# Reshaping a Nanobody Surface Against a VapC-Family Toxin

The target was a type II toxin-antitoxin system VapC family toxin from Micrococcales; the sequence may be one domain of it.

Target sequence: MIVLDTNVVSEPLSRVPDQNVLRWIAEHATDLAITSITVAELRFGVQRMTEGRRRDHLAAAVHDLIVGAAERILPFDAEAADTAGRLRARRESVGRLVSAEDTMIAAICLAGGHALATRNTRDFDDAGVELHNPWAD

Starting nanobody, numbered sequentially along the chain: QVQLVESGGGLVQPGGSLRLSCAASGSIFSILVMGWYRQAPGEQRESVASMGLLGNIKYADSVKGRFTISRDNAKNTVALQMNSLKPEDTAVYYCHAYIVARGEFGDYWGQGTQVTVSS

Predicted complex (target, then binder):
């Protein structure tokens, strides 16, 4: 499957989405997944917004995405967690450390043999994960 | 402004098939969910089928295996192939979309199309 990082899955929810990203998502729709890490990041992003109509609408959109994606939400399980620890240590040793969330998402991909869709393909070009950039592709 | 236009309803015999179509038009930035609801006389509107942004599909239990939803994102259209129709499928069918337009999220509804399944 192709795992979407949080930035890719968030793009359709932005005020003015990049149309190349929307087209890319539509073209690959039957093969897409998200992670439990992305679920947590999306919920956090909604909950931190000022109360109001936009927050309510975004919360509804996130809820629908999570419910509809159920079987395609990949867990951060023990194998992925072990992989994340190894990946983080390796990348720190060569000065290429990224966020904990991005490391965990990449580790889910490695452990499960999935590709990763991200805007920041350079952050992961040495991680051993097949990469897609929906903004460039 | 955003509009949803349905087509394809009509009268059909039990066991027959119909294909509903819905096209979204206007100043649309993204469509997060498209799908179909239905409402029989005296009943509340119920979800029939929906397709989310990731191609994730939901069906009502009563239509699983008989109805198939599809979406053409290039044309902002959604279709509902309805096979093995039963009298209980008789209802007004509404296209629904959850859309980002001009920086605002919103639910949009079509005018409805009548589907009648009878001998």
């Amino acid at each position: 499957m192709i795992v979407l990082d949080t930035n890719v899955v968030s793009e359709p929810l932005s005020r003015v989405p990049d149309q190349n990203v929307l087209r890319w998502i539509a073209e690959h729709a039957t093969d897409l997944a998200i992670t439990s890490i992305t679920v947590a990041e999306l919920r956090f992003g909604v909950q931190r917004m000022t109360e109001g109509r936009r927050r309510d609408h975004l919360a509804a959109a996130v809820h629908d995405l999570i419910v509809g994606a159920a079987e395609r939400i990949l867990p951060f399980d023990a194998e992925a967690a072990d992989t994340a620890g190894r990946l983080r240590a390796r990348r720190e040793s060569v000065g290429r450390l990224v966020s904990a969330e991005d490391t965990m998402i990449a580790a889910i991909c490695l452990a499960g043999g999935h590709a990763l869709a991200t805007r920041n393909t350079r952050d992961f070009d040495d991680a051993g994960v097949e990469l897609h950039n929906p903004w460039a592709d | 402004q955003v509009q949803l236009v349905e087509s394809g309803g009509g009268l059909v015999q039990p066991g027959g098939s119909l294909r509903l179509s819905c096209a979204a038009s206007g100043s649309i930035f993204s469509i997060l969910v498209m799908g179909w609801y239905r409402q029989a006389p005296g009943e509340q509107r119920e979800s029939v089928a929906s397709m989310g942004l990731l191609g994730n599909i939901k069906y009502a239990d009563s239509v699983k295996g008989r109805f198939t939803i599809s979406r053409d994102n290039a044309k902002n259209t959604v279709a509902l192939q309805m096979n093995s129709l039963k009298p209980e499928d008789t209802a007004v069918y509404y296209c629904h979309a959850y859309i980002v337009a001009r920086g605002e999220f919103g639910d949009y509804w079509g005018q409805g199309t009548q589907v009648t399944v009878s001998s």

Every structure and every outcome described here was computed by modelling the complex and judging its interface; none was measured.

## 1. Gly103 and Phe105

On the matter of glutamate in place of Gly103 together with glutamine in place of Phe105, binding was predicted to suffer. The comparison was with the starting design, which served as the first incumbent, the best design so far. Both residues lie in CDR3. Neither the incumbent nor the variant settled into a trustworthy modelled pose, so no contact with the target could be assigned to either position. The changes put a charge where there had been no side chain and a polar group where there had been an aromatic ring. Losing that greasy ring may have hurt, but the model could not show it, nor separate the two changes. The incumbent stayed as it was.

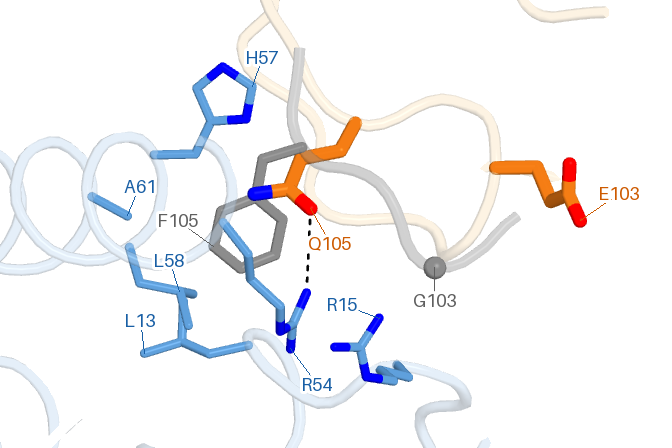
Close-up of glutamine in place of Phe105 and glutamate in place of Gly103, with the old side chains gray, the new ones orange and the target's residues, including Arg15, Arg54, His57 and Leu58, blue. Only one of the repeated predictions is pictured each time, with dashes for its possible hydrogen bonds; the text follows the consensus of the predictions, so the two can differ.

## 2. Leu53

The affinity conferred by glutamate in place of Leu53 was predicted to trail that of the incumbent. Leu53 belongs to CDR2, and here it was the only residue altered, so the plain loss belonged to this change. The pose remained uncertain before and after, leaving no contacts to compare. Glutamate replaces a hydrophobic side chain with a negatively charged one, a poor exchange if the position faces a greasy surface, though that was only an inference at this stage. Leucine was kept.

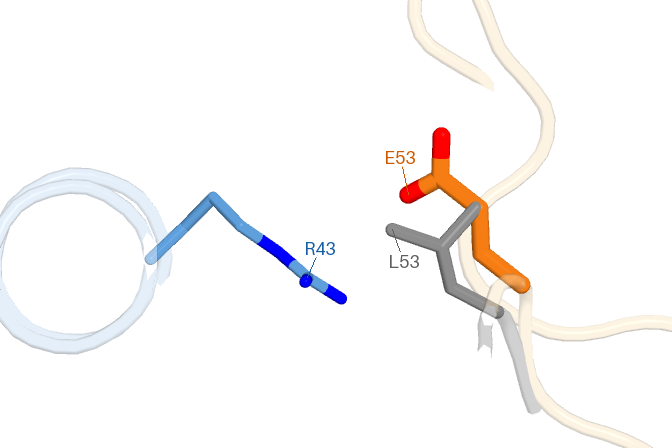
Close-up of glutamate in place of Leu53, with the old binder laid onto the new pose and the target's Arg43 drawn.

## 3. Asn56

Introduced into the incumbent, tyrosine in place of Asn56 produced no net change in predicted binding to the target. Asn56 sits near the end of CDR2. Tyrosine is larger and aromatic, and could in principle offer more surface to a partner, but neither version had a dependable modelled placement. The contacts therefore could not say whether the ring found a partner or pointed away from the target. The incumbent, with its asparagine, was retained.

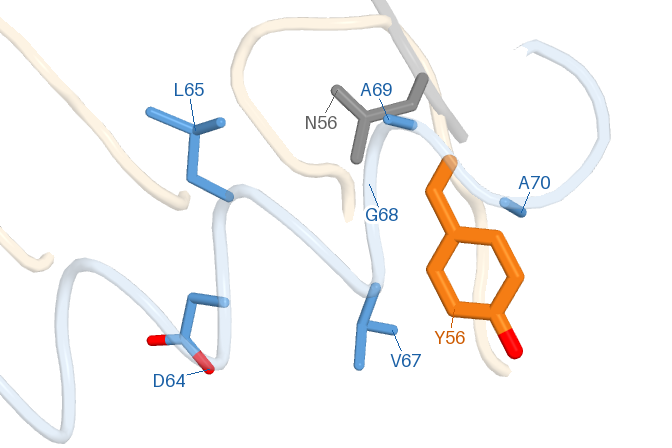
Close-up of tyrosine in place of Asn56, with the target's Asp64, Leu65, Val67, Gly68, Ala69 and Ala70 drawn.

## 4. Leu32 and Leu54

Methionine in place of Leu32 and tryptophan in place of Leu54 on the binder: predicted binding was down against the incumbent. The first position is in CDR1, the second in CDR2. Both changes kept a largely hydrophobic character while altering shape, and tryptophan added considerable bulk. That bulk may have been hard to accommodate, but without a reliable pose on either side the contacts did not explain the plain loss, and the pair could not be untangled. Both leucines stayed.

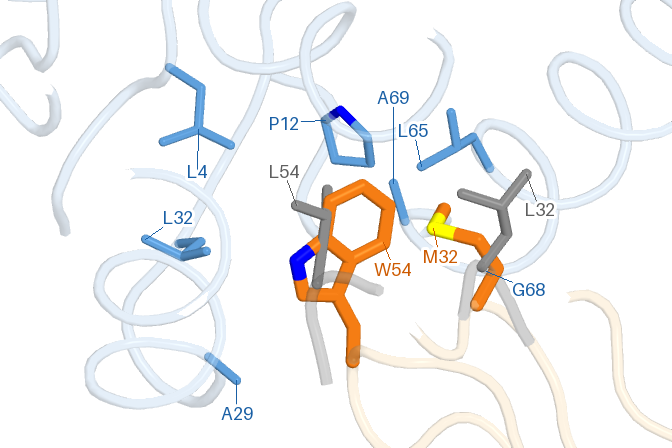
Close-up of tryptophan in place of Leu54 and methionine in place of Leu32, with target residues including Pro12, Leu32, Leu65 and Ala69 drawn.

## 5. Ser30 and Phe105

As computed, threonine in place of Ser30 with histidine in place of Phe105 appeared to compromise binding. Ser30 is in CDR1 and Phe105 in CDR3. Threonine keeps serine's hydroxyl and adds a methyl group; histidine keeps an aromatic ring but makes it more polar. The second exchange may have weakened a hydrophobic contact, yet no contact was resolved with confidence in either design, and the changes were tested only as a pair. The incumbent was again unchanged.

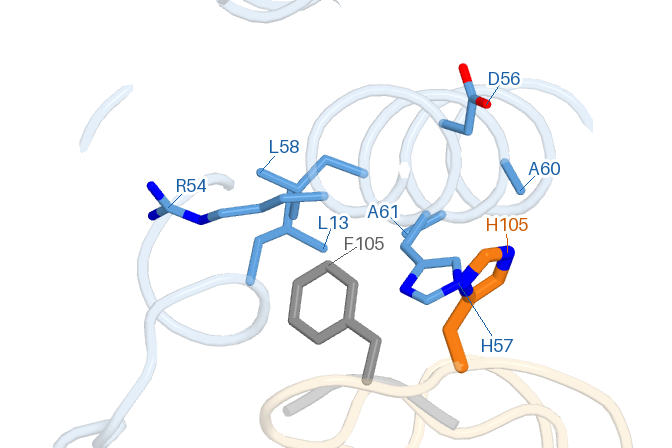
Close-up of histidine in place of Phe105, with target residues including Arg54, His57, Leu58 and Ala61 drawn.

## 6. Ile28 and Asn56

On the matter of aspartate in place of Ile28 and aspartate in place of Asn56, binding was predicted to improve by a large margin. The incumbent had shown no dependable contacts at either position. In the variant, Asp56 in CDR2 rested against the target's Gly68, while Asp28 in CDR1 made only marginal contact with the target's Arg15, Val16 and Pro17. A negative charge near Arg15 may have helped, but neither aspartate was tested alone, so the credit could not be divided. Both were carried forward in the new incumbent.

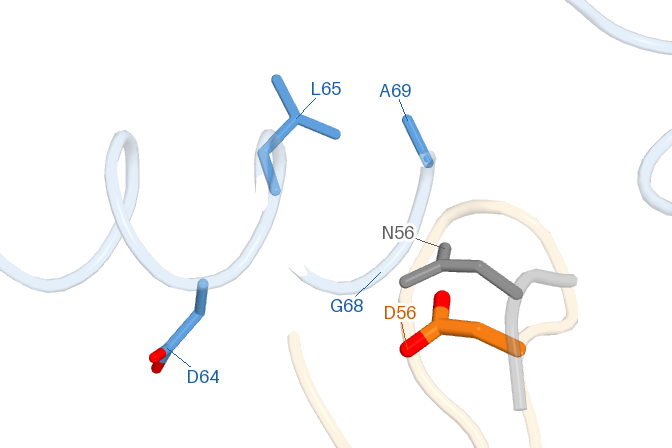
Close-up of aspartate in place of Asn56, with the target's Asp64, Leu65, Gly68 and Ala69 drawn.

## 7. Leu53

The affinity conferred by isoleucine in place of Leu53 was predicted to trail that of the incumbent by a wide margin. In the incumbent, Leu53 packed against the target's Pro12 and Ile25. With isoleucine, the modelled pose was no longer trustworthy and those contacts could not be assigned. The two side chains are equally greasy and similar in size, differing mainly in branching, so the contacts recorded the loss without explaining it. Leucine remained in this background.

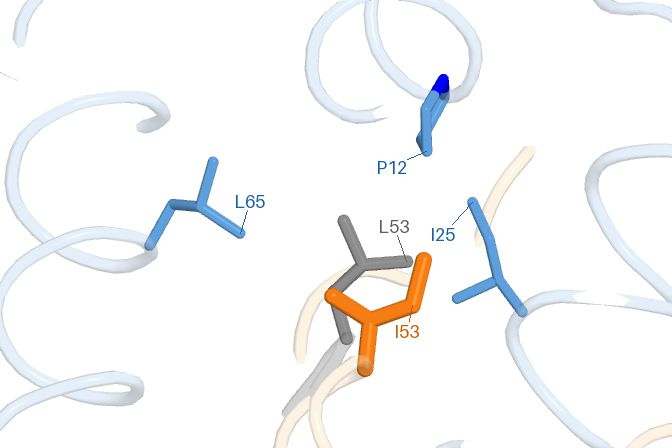
Close-up of isoleucine in place of Leu53, with the target's Pro12, Ile25 and Leu65 drawn.

## 8. Phe29, Ser30, Gly103 and Phe105

Introduced into the incumbent, leucine in place of Phe29, aspartate in place of Ser30, alanine in place of Gly103 and valine in place of Phe105 produced a large predicted loss in binding to the target. Before the changes, Phe29 grazed the target's Pro17, Gln19 and Leu22. Ser30 hydrogen-bonded through its side chain to the backbone of Pro12 and packed against Pro12 and Leu22. The backbone of Gly103 hydrogen-bonded to Arg54, and Phe105 packed against His57, Leu58 and Ala61. None of this survived in a confident pose. Valine's smaller, non-aromatic side chain may have filled the Phe105 site poorly, but four simultaneous changes left the blame undivided. All were dropped.

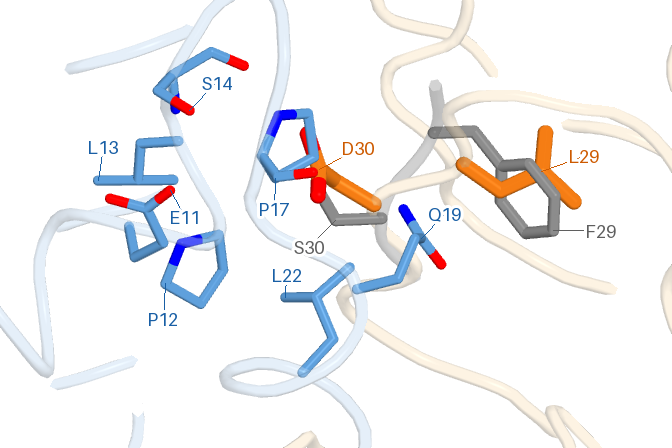
Close-up of aspartate in place of Ser30 and leucine in place of Phe29, with the variant laid onto the earlier design's pose and target residues including Pro12, Pro17, Gln19 and Leu22 drawn.

## 9. Phe29, Val33, Leu53 and Arg102

Leucine in place of Phe29, threonine in place of Val33, isoleucine in place of Leu53 and aspartate in place of Arg102 on the binder: predicted binding was up against the incumbent. Leu29 kept a light touch on the target's Gln19 and Leu22 but lost Pro17. Position 33 had no steady contact before or after. Ile53 still packed against Pro12, exchanging Ile25 for Leu65. Arg102 gave up a backbone hydrogen bond to Arg15. Elsewhere, the binder's Leu32 gained packing on Pro12, while Ser30 lost its packing on Leu22. Removing a positive side chain near the target's Arg15 may have eased charge repulsion, though no single change could claim the plain gain. All four were carried forward.

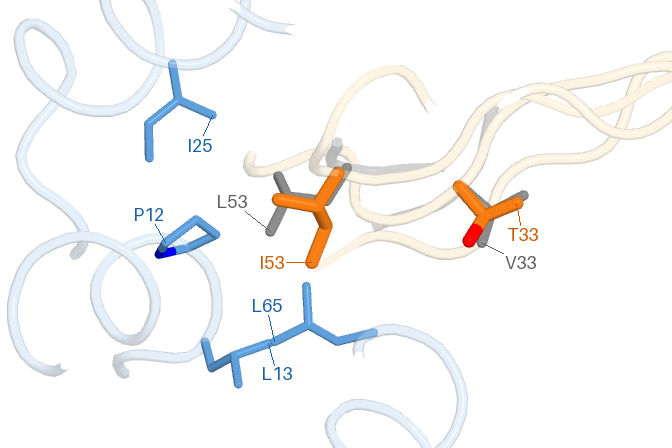
Close-up of isoleucine in place of Leu53 and threonine in place of Val33, with the target's Pro12, Leu13, Ile25 and Leu65 drawn.

## 10. Leu29, Leu32, Leu54 and Gly55

As computed, proline in place of Leu29, isoleucine in place of Leu32, phenylalanine in place of Leu54 and arginine in place of Gly55 appeared to compromise binding severely. Pro29 lost the slight contact with the target's Gln19 and Leu22, and Ile32 kept Pro12 but lost Leu13. Phe54 retained leucine's packing on Leu32, Leu65 and Ala69 and its backbone hydrogen bond to Arg72, and added packing on Arg72. Arg55 made only slight contact with Ala26 and Ala29. Asp28 also gained a backbone hydrogen bond to Gln19, and Phe105 gained packing on Arg54. With so much preserved or added, the contacts did not account for so large a drop. The incumbent stood.

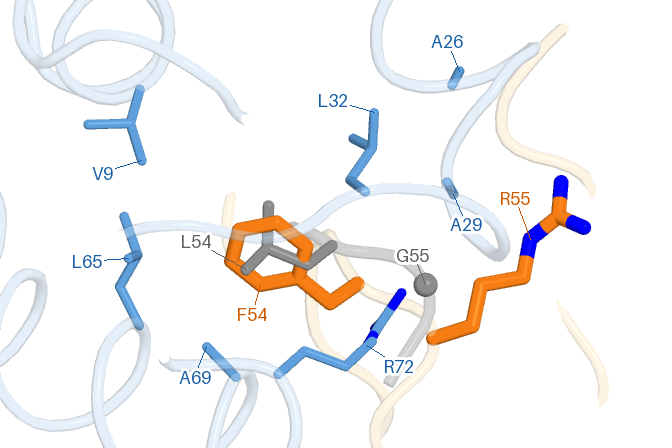
Close-up of phenylalanine in place of Leu54 and arginine in place of Gly55, with target residues including Ala26, Ala29, Leu65 and Arg72 drawn.

## 11. Leu29 and Ser30

On the matter of tyrosine in place of Leu29 and glycine in place of Ser30, binding was predicted to suffer greatly. Tyr29 gained a backbone hydrogen bond to the target's Gln19. Gly30, however, only brushed Pro17 and Leu22, where Ser30 had hydrogen-bonded to the backbone of Pro12. Glycine has no side chain with which to make that bond, which may have contributed to the loss. The binder's Leu54 also ceased packing on the target's Leu65. The two changes were not separated, and neither was kept.

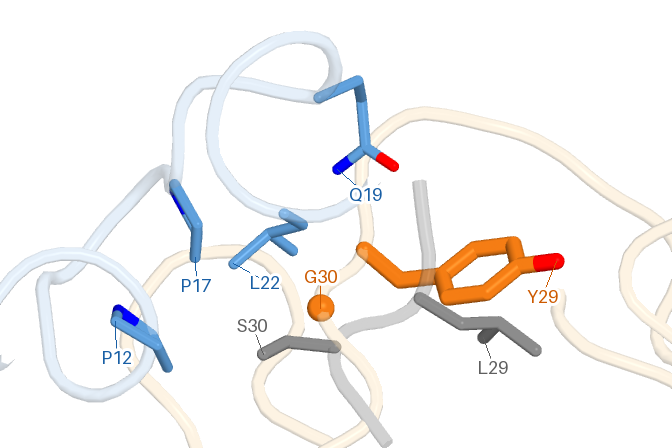
Close-up of glycine in place of Ser30 and tyrosine in place of Leu29, with the target's Pro12, Pro17, Gln19 and Leu22 drawn.

## 12. Leu54

The affinity conferred by glutamate in place of Leu54 was predicted to trail that of the incumbent by a wide margin. Leu54, in CDR2, had packed among the target's Leu32, Leu65 and Ala69, with its backbone hydrogen-bonded to Arg72. After the change, no reliable pose remained. This was a single substitution, so the loss was its own. The likely reason is that a charged side chain is costly to bury among hydrophobic neighbors. Leucine was kept.

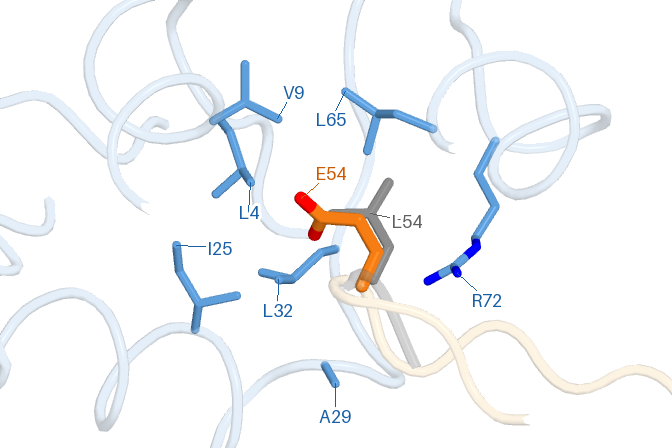
Close-up of glutamate in place of Leu54, with the variant laid onto the earlier design's pose and target residues including Leu32, Leu65 and Arg72 drawn.

## 13. Gly55

Introduced into the incumbent, alanine in place of Gly55 produced a predicted gain in binding to the target. Gly55, in CDR2, had lightly touched the target's Ala29; Ala55 touched both Ala29 and Thr30, still lightly. The added methyl group may have covered a little more surface without crowding it. As the only change, it earned the plain gain itself, and it was carried forward.

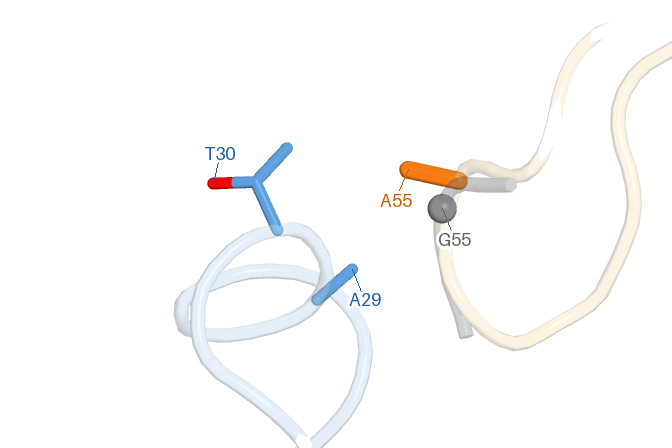
Close-up of alanine in place of Gly55, with the target's Ala29 and Thr30 drawn.

## 14. Ser30 and Gly103

Tryptophan in place of Ser30 and alanine in place of Gly103 on the binder: predicted binding was far down against the incumbent. Ser30 had hydrogen-bonded through its side chain to the backbone of the target's Pro12 and packed against that residue. Gly103 had made backbone hydrogen bonds to Arg54 and to the backbone of Arg15. Neither set of contacts could be placed confidently afterward. Tryptophan is much bulkier than serine and may not have fitted against Pro12, but the alanine came with it, so the cause remained shared. Serine and glycine stayed.

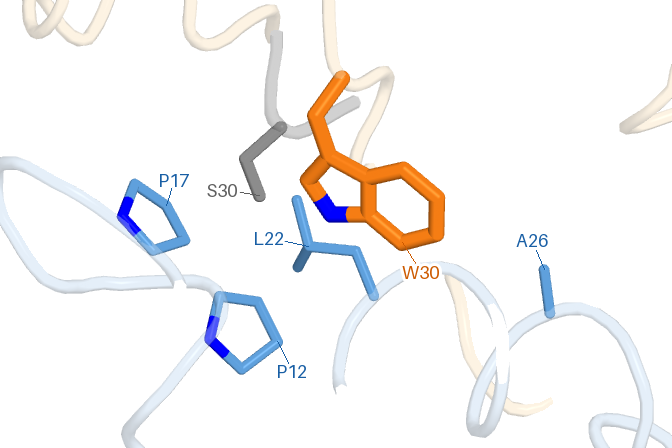
Close-up of tryptophan in place of Ser30, with the target's Pro12, Pro17, Leu22 and Ala26 drawn.

## 15. Leu54, Tyr98, Val100 and Asp102

As computed, phenylalanine in place of Leu54, phenylalanine in place of Tyr98, threonine in place of Val100 and glycine in place of Asp102 appeared to compromise binding. Phe54 kept leucine's contacts and added the target's Ile34 and Gly68, while Ile53 gained packing on Leu65. In CDR3, Tyr98 had packed on His57 and hydrogen-bonded to both its side chain and backbone; Phe98 packed on Ala61 instead. Thr100 lost a slight contact with Arg15, and Gly102 gained one. Phenylalanine lacks tyrosine's hydroxyl, so the lost hydrogen bonds may explain part of the plain decline, but the four changes were not tested apart. None was adopted.

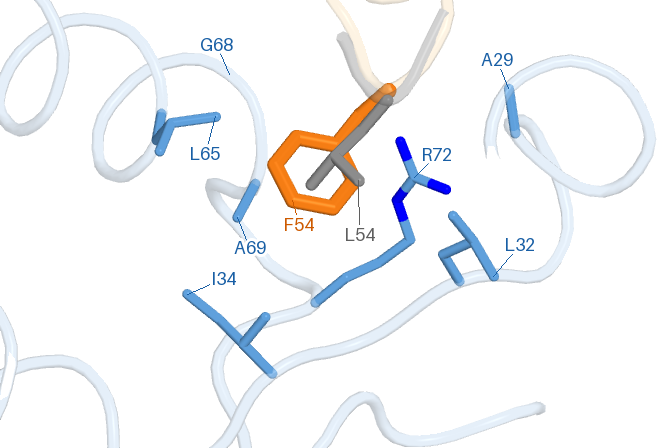
Close-up of phenylalanine in place of Leu54, with target residues including Leu32, Ile34, Leu65, Ala69 and Arg72 drawn.

## The best design

The incumbent that gained Ala55 remained the best design. It differed from the start by Asp28, Leu29, Thr33, Ile53, Ala55, Asp56 and Asp102, and was predicted to bind far better, with a confident modelled interface.

Final sequence: QVQLVESGGGLVQPGGSLRLSCAASGSDLSILTMGWYRQAPGEQRESVASMGILADIKYADSVKGRFTISRDNAKNTVALQMNSLKPEDTAVYYCHAYIVADGEFGDYWGQGTQVTVSS

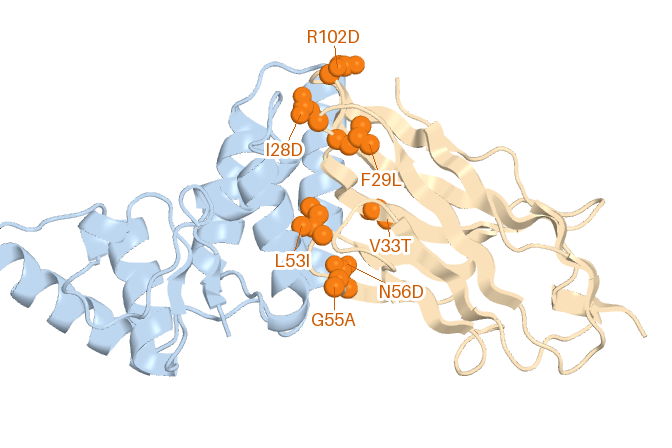
The whole final complex, with the target pale blue, the binder pale orange and the side chains that differ from the start shown as orange spheres.

## What this target wants from a binder

The predictions favored a hydrophobic CDR2 centered on Leu54, set among the target's Leu32, Leu65 and Ala69. Glutamate there was strongly disfavored on its own, and larger aromatic residues appeared only in losing combinations. Position 53 also called for a greasy side chain: glutamate alone lost, while isoleucine lost alone in one background yet belonged to a winning set in another. Beside them, alanine at 55 was a gain in its own right, whereas arginine appeared only in a losing group. Aspartate at 56 arrived in a winning pair.

In CDR1, the predictions favored a small hydroxyl-bearing serine at 30, facing the target's Pro12, and leucine at 32, against Pro12 and Leu13. Every replacement tried at either position accompanied a loss, though always alongside other changes.

In CDR3, they favored Tyr98 for the target's His57, Gly103 for backbone bonds to Arg15 and Arg54, and the aromatic Phe105 against His57 and Leu58. The evidence again came from combinations. Aspartate at 28 and 102 fitted a surface bearing Arg15, but neither was isolated.

Above all, the predictions advised against placing charge in the hydrophobic CDR2 contact, and against altering Ser30, Gly103 or Phe105 without testing each change alone.